Mutations in a nanobody designed against a Rieske domain-containing protein

The target is a Rieske domain-containing protein from Pseudomonadota.

Target sequence: MPFLRLDKLINLYDGYRKTLKIDSFEVLLMQEDGEVFVVQSRCPHREYPLERGVISNGVITCPWHNMAFDLKTGNHRGGVCDRLRIYEPVFQDNLVGIVVET

Starting nanobody, numbered sequentially along the chain: QVQLVESGGGLVQAGGSLRLSCAASGRTISNSTFAWFRQAPGKEREFVAAVLGTTIPGYADSVKGRFTISRDNAKNTVFLQMNSLKPEDTAVYYCAANVEDDNDGDGDPEIYWGQGTQVTVSS

Here is the predicted structure of the unmutated complex.
Amino acid sequence: MPFLRLDKLINLYDGYRKTLKIDSFEVLLMQEDGEVFVVQSRCPHREYPLERGVISNGVITCPWHNMAFDLKTGNHRGGVCDRLRIYEPVFQDNLVGIVVET
Amino acid sequence: QVQLVESGGGLVQAGGSLRLSCAASGRTISNSTFAWFRQAPGKEREFVAAVLGTTIPGYADSVKGRFTISRDNAKNTVFLQMNSLKPEDTAVYYCAANVEDDNDGDGDPEIYWGQGTQVTVSS
């Protein structure tokens, strides 16, 4: 199964945010409150960069229209917007990445 | 500034166990990534294990199943439990941590290294 490498484990810290482009695949790698998240890089609402979003209590809020998404499920808190795509982080050797199935 | 101090190294016979400690001082480092590296004479420093946040370990293939990394945030300390030691595990073991620089508002993280602790495994 293809393992897409995102970054080295030692580079991660609380507050880490990095938009990573691998071929045509773009994701946002984040760490907050000791947890690592990998999500689509742009808000499903109007494609505003989520790198500028605010994370609190397992929710990322896009600052443009305050669209809020649950980081475990991807669900919009209001229920009217498309789901935020969530990728399961995988930790292998000294790397964090994701496993993509084609 | 952050200081990392390794301890727990020593001489042990093959098949034995050691527990390394890495104590961080200077400030509390919660949720930072801690890692262990090792360097044998004449070789490049190699990755051994890391712990991200509170619970997520990563291991080099050569140590999987024998070494366990853990962390105690209350003590600001990371541990490496080394079991079933082999002569090839002989090296200086270094602790490293990625710590955000919070004093100047610079925002850039820095990787801090300890002085190292010697582990020698005899046959």

All structures and effects on binding described here are computed, not measured.

1. The first mutant combines N31R in CDR1 with G107R and E110T in CDR3, and the modelled interface improves. The starting nanobody has no reliable placement on the target, whereas the mutant docks with its R31 lying against target D14 and hydrogen-bonding to that residue's backbone. A long, positive side chain plausibly suits this acidic loop. Neither R107 nor T110 makes a lasting contact, but the mutations' separate contributions are unknown. All three enter the baseline.

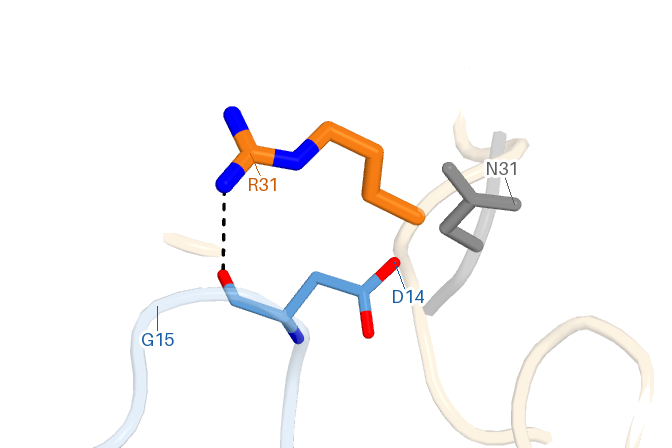
N31R near target D14 and G15, with the old binder laid onto the new pose; old side chains are gray, new ones orange and target residues blue. The close-ups each come from a single predicted structure, whose polar contacts are dashed; a bond that most other predictions lack is treated as absent in the text.

2. Introducing A35M in CDR1 with N98F and D108E in CDR3 is predicted to impair binding severely, leaving no credible pose. In the baseline, binder N98 hydrogen-bonds to the backbone of target I10, N11 and L12, which a phenylalanine side chain cannot do. That loss is a likely cause, although methionine may also crowd target I10, which binder A35 only grazes. The mutant is discarded.

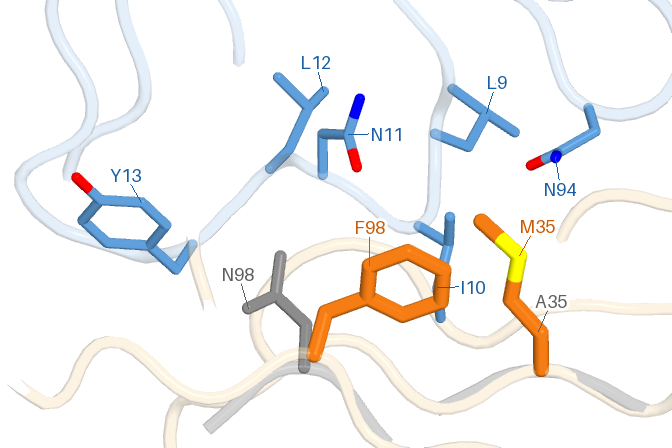
N98F and A35M laid onto the earlier pose, with target L9 to Y13 and N94.

3. With R31K and F34I, both in CDR1, the modelled interface is essentially as good as before. Lysine keeps the positive charge but loses the arginine's hydrogen bond, only brushing target D14, Q31 and D33. Binder position 34 gives up a marginal contact with target I10. That particular hydrogen bond therefore seems dispensable, and the baseline stands.

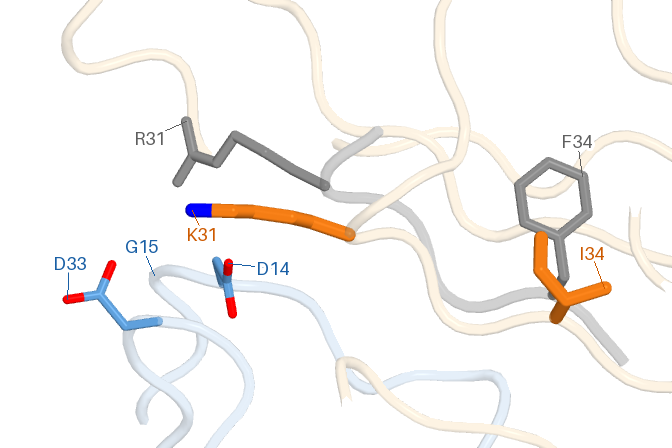
R31K and F34I, with target D14, G15 and D33.

4. P57W in CDR2 and D108G in CDR3 leave predicted binding about the same. Binder P57 rests against target L9 and F91, but the larger tryptophan hardly reaches F91, and position 108 stays clear of the target. Binder I56 gains packing on target V36, while R31 stops packing on target D14 and T55 loses its hydrogen bond to the target's G34 backbone. These shifts may offset one another, and neither mutation is kept.

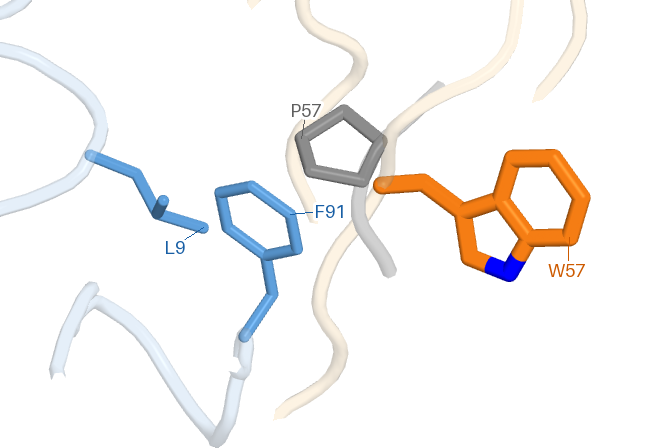
P57W, with target L9 and F91.

5. When T33F in CDR1 accompanies N98D in CDR3, the modelled interface deteriorates sharply and no dependable pose remains. Binder T33 had packed against target I10 and hydrogen-bonded to the L12 backbone, in a space that may be too tight for an aromatic ring. Aspartate matches asparagine in size but cannot donate hydrogen bonds to backbone carbonyls, and it brings a charge close to the target's hydrophobic helix. Either mutation could be responsible, and both are dropped.

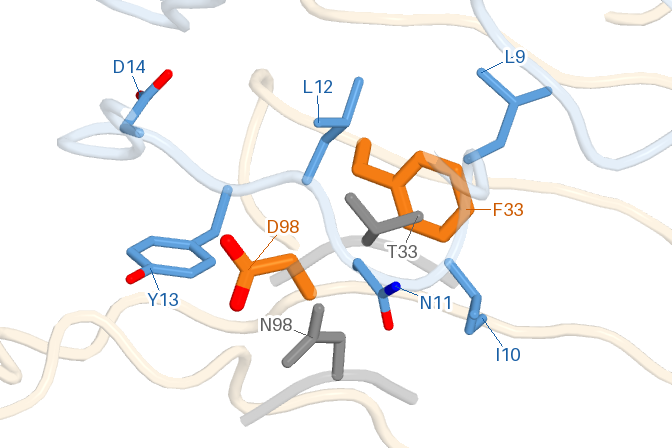
T33F and N98D, with target L9 to D14.

6. A96M, at the base of CDR3, makes no appreciable difference to predicted binding. Methionine packs against target I10, which alanine scarcely reaches, and binder F37 joins it, but binder I111 loses its own contact with I10. The mutation seems to exchange one set of hydrophobic partners for another, and it is not adopted.

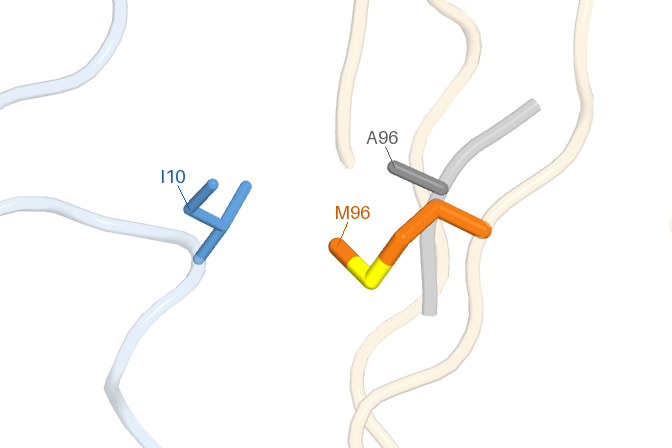
A96M, with target I10.

7. The single CDR3 mutation P109G is predicted to improve binding. Glycine gives up most of the proline's packing on target Y13, and binder T55 loses its hydrogen bond to target G34. However, binder R107 now forms a salt bridge with target E32, hydrogen-bonds to the D14 backbone and lies against G15. Replacing a rigid proline probably frees the loop to deliver this arginine, so the benefit appears away from the mutated residue. This mutant becomes the baseline.

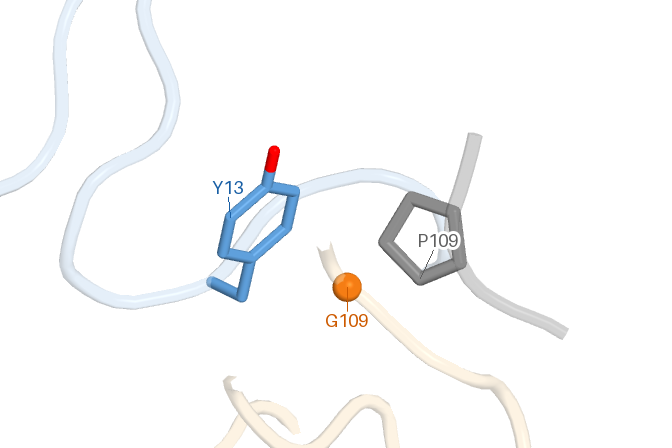
P109G, with target Y13.

8. Three CDR2 mutations, L52R, P57V and G58R, together make the modelled interface deteriorate greatly, and the nanobody no longer docks convincingly. Binder L52 had sat among target L12, V36 and F91, a hydrophobic patch where burying a charge should be costly. P57 has no persistent contact in this baseline, and G58 only skims target D93. L52R is thus the most plausible culprit, though the bulk of R58 may contribute. None is retained.

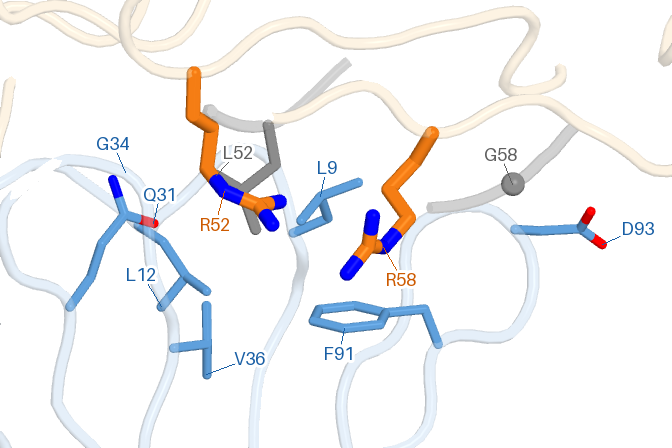
L52R and G58R, with target L9, L12, Q31, G34, V36, F91 and D93.

9. For G58S in CDR2 paired with D108T in CDR3, the modelled interface improves. Serine turns the glycine's glancing contact into a hydrogen bond with the backbone of target D93. Binder position 108 remains at the edge of target Y13 with either side chain. The new bond is the visible gain, but removing a negative charge near an acidic target surface may also help. Both mutations are carried forward.

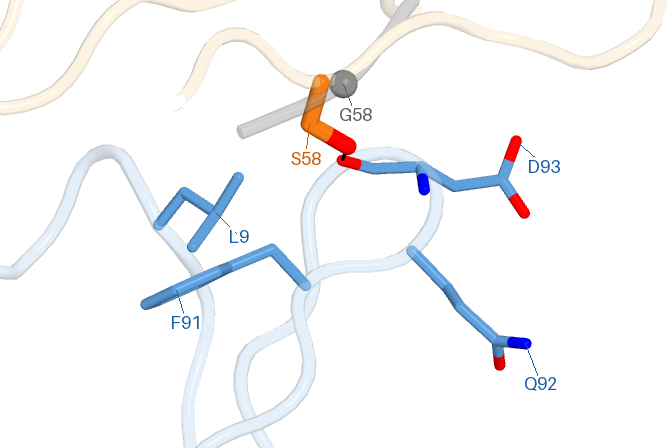
G58S, with target L9, F91, Q92 and D93.

10. T28S in CDR1 has a neutral predicted effect. Neither threonine nor serine engages the target here, so the missing methyl group has little to alter. Binder I56 slips off target F91 without apparent cost, and the baseline keeps T28.

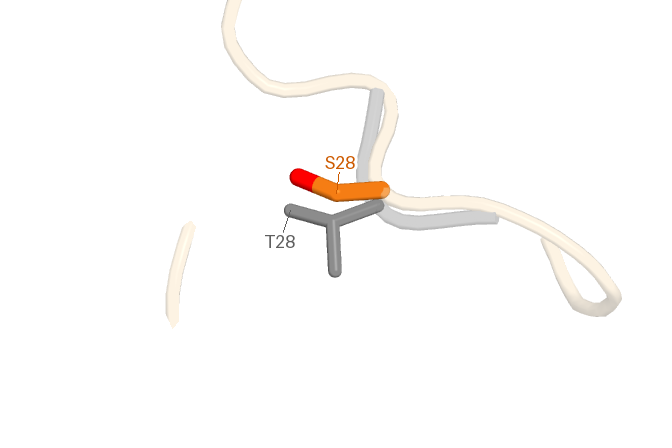
T28S, with no target residue close enough to be drawn.

11. After I56M and S58T in CDR2, the modelled interface holds steady. Threonine preserves the hydrogen bond to the target's D93 backbone, suggesting that either small hydroxyl side chain serves. Methionine loses the isoleucine's packing on target F91, while binder T33 picks up contact with target L9. The baseline is unchanged.

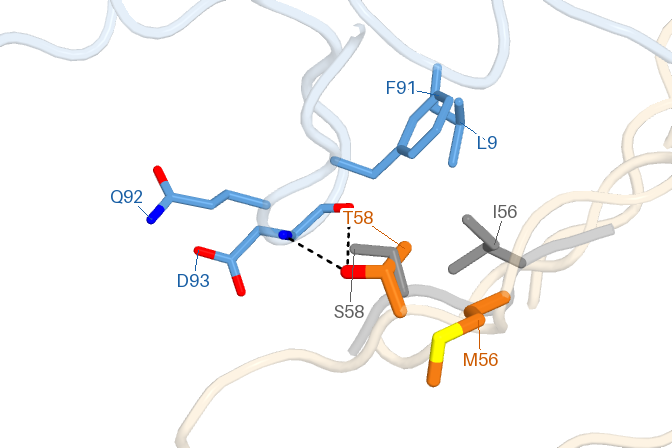
S58T and I56M, with target L9, F91, Q92 and D93.

12. Combining I56N and S58G in CDR2 with R107G in CDR3 is predicted to impair binding drastically, with no trustworthy pose. The mutant puts a polar residue where binder I56 met target F91, removes the serine that bonds to target D93, and deletes the arginine that holds target D14, G15 and E32. Earlier designs dock without each of these contacts, so the damage may be cumulative. The mutant is set aside.

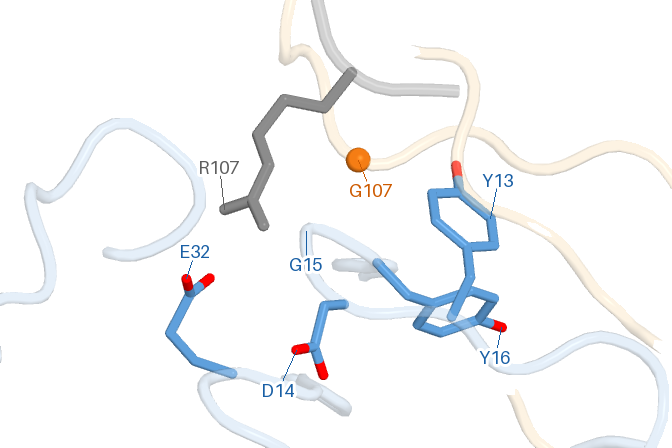
R107G laid onto the earlier pose, with target Y13, D14, G15, Y16 and E32.

13. T33I in CDR1 and D106T in CDR3 are predicted to improve binding. Isoleucine forfeits the threonine's hydrogen bond to target L12 but packs against both L9 and I10, a good chemical match for this nonpolar helix. Binder R31 gains a backbone hydrogen bond with target Q31, L52 shifts from target L9 towards Q31 and G34, and I56 loosens from target F91. Position 106 has no stable contact, although losing its charge could matter. The pair joins the baseline.

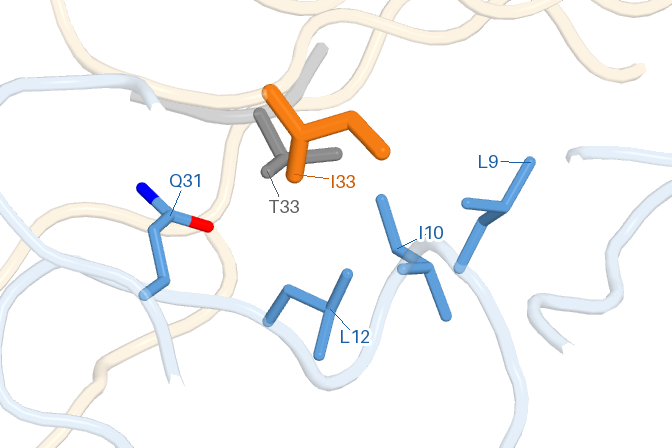
T33I, with target L9, I10, L12 and Q31.

14. The modelled interface deteriorates markedly with I56L in CDR2 and N98Y in CDR3, and a well-defined pose is lost. Binder I56 has only a faint contact with target F91, and leucine is a conservative substitute. N98, by contrast, bonds to the backbone of target I10 and N11 while fitting against L12 and Y13, where tyrosine is probably too large. Every mutant replacing N98 loses its pose, which implicates this residue even though it is never mutated alone. The baseline stays.

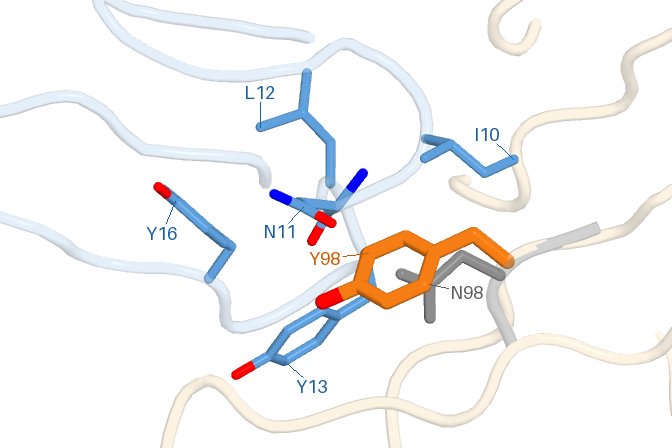
N98Y laid onto the earlier pose, with target I10 to Y13 and Y16.

15. I33V in CDR1, together with R107G and T108E in CDR3, is predicted to impair binding, though the nanobody still docks. Valine keeps the packing on target L9 and I10 and adds L12, so it seems an unlikely cause. Glycine at 107 loses the salt bridge to target E32 and the contacts with D14 and G15, merely grazing Y13. This probably explains the decline, perhaps aided by the negative charge of binder E108, which stays peripheral. The mutations are not kept.

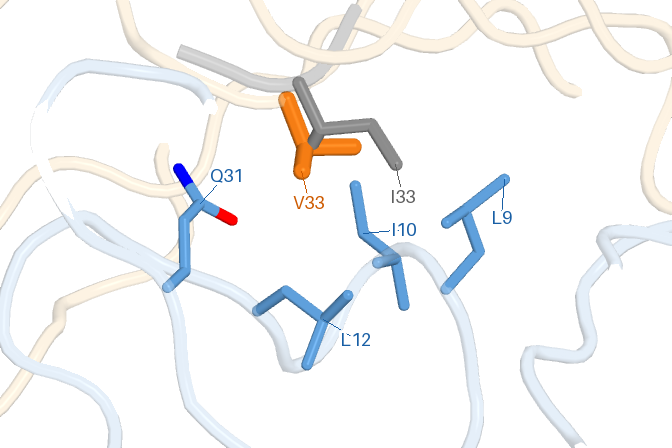
I33V, with target L9, I10, L12 and Q31.

16. With F34L in CDR1 and T55G in CDR2, the modelled interface improves. Neither new residue holds a contact, and binder T55's packing on target F91 disappears, so direct contacts do not explain the gain. The loops may instead settle differently: binder I33 reaches target L12, T54 meets target E35, and L52 returns to target L9 from Q31 and G34. Both mutations are retained.

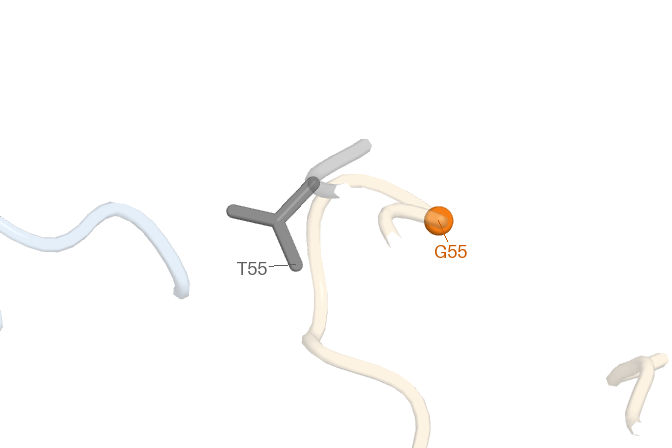
T55G, with the old binder laid onto the new pose and no target residue close enough to be drawn.

This last mutant is the best design overall, with a confidently modelled interface and far better predicted binding than the starting nanobody. It carries N31R, T33I, F34L, T55G, G58S, D106T, G107R, D108T, P109G and E110T.

Final sequence: QVQLVESGGGLVQAGGSLRLSCAASGRTISRSILAWFRQAPGKEREFVAAVLGTGIPSYADSVKGRFTISRDNAKNTVFLQMNSLKPEDTAVYYCAANVEDDNDGTRTGTIYWGQGTQVTVSS

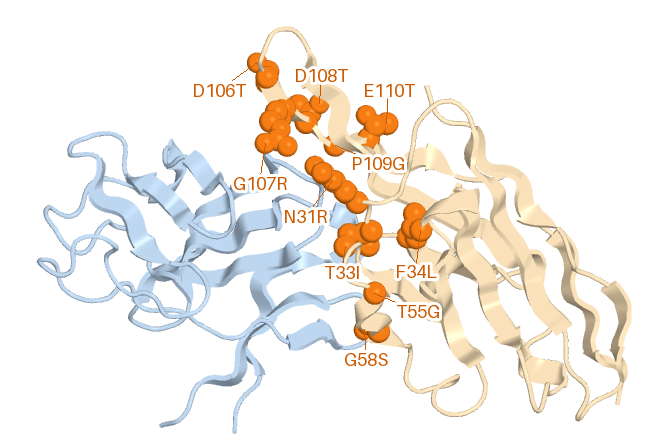
The final complex, with the target pale blue, the binder pale orange and side chains that differ from the start as orange spheres.

The predictions favor a binder that covers the target's hydrophobic L9, I10, L12, V36 and F91 with medium-sized aliphatic side chains, here I33, L52 and I111, with a more dispensable contribution from I56. Within this region they favor asparagine at binder position 98, whose compact amide can bond to the backbone of target I10 to L12.

At the acidic edges, the models favor positive side chains: binder R31 pairs with target D33, and binder R107 with target E32, the latter apparently helped by a flexible glycine at 109. Serine or threonine at binder position 58 suits the backbone around target D93, a loop also held by binder F47, Y59 and D61. Binder D61 and E100 remain close to like charges on target D93 and D14, and whether replacing them would help is untested.

The changes to avoid, inferred from mutants carrying several mutations at once, are replacing binder N98, putting a charge at 52 and removing R107. Large side chains at binder positions 33, 35 and 58 are also suspect, since they appear only in mutants that lose their predicted pose.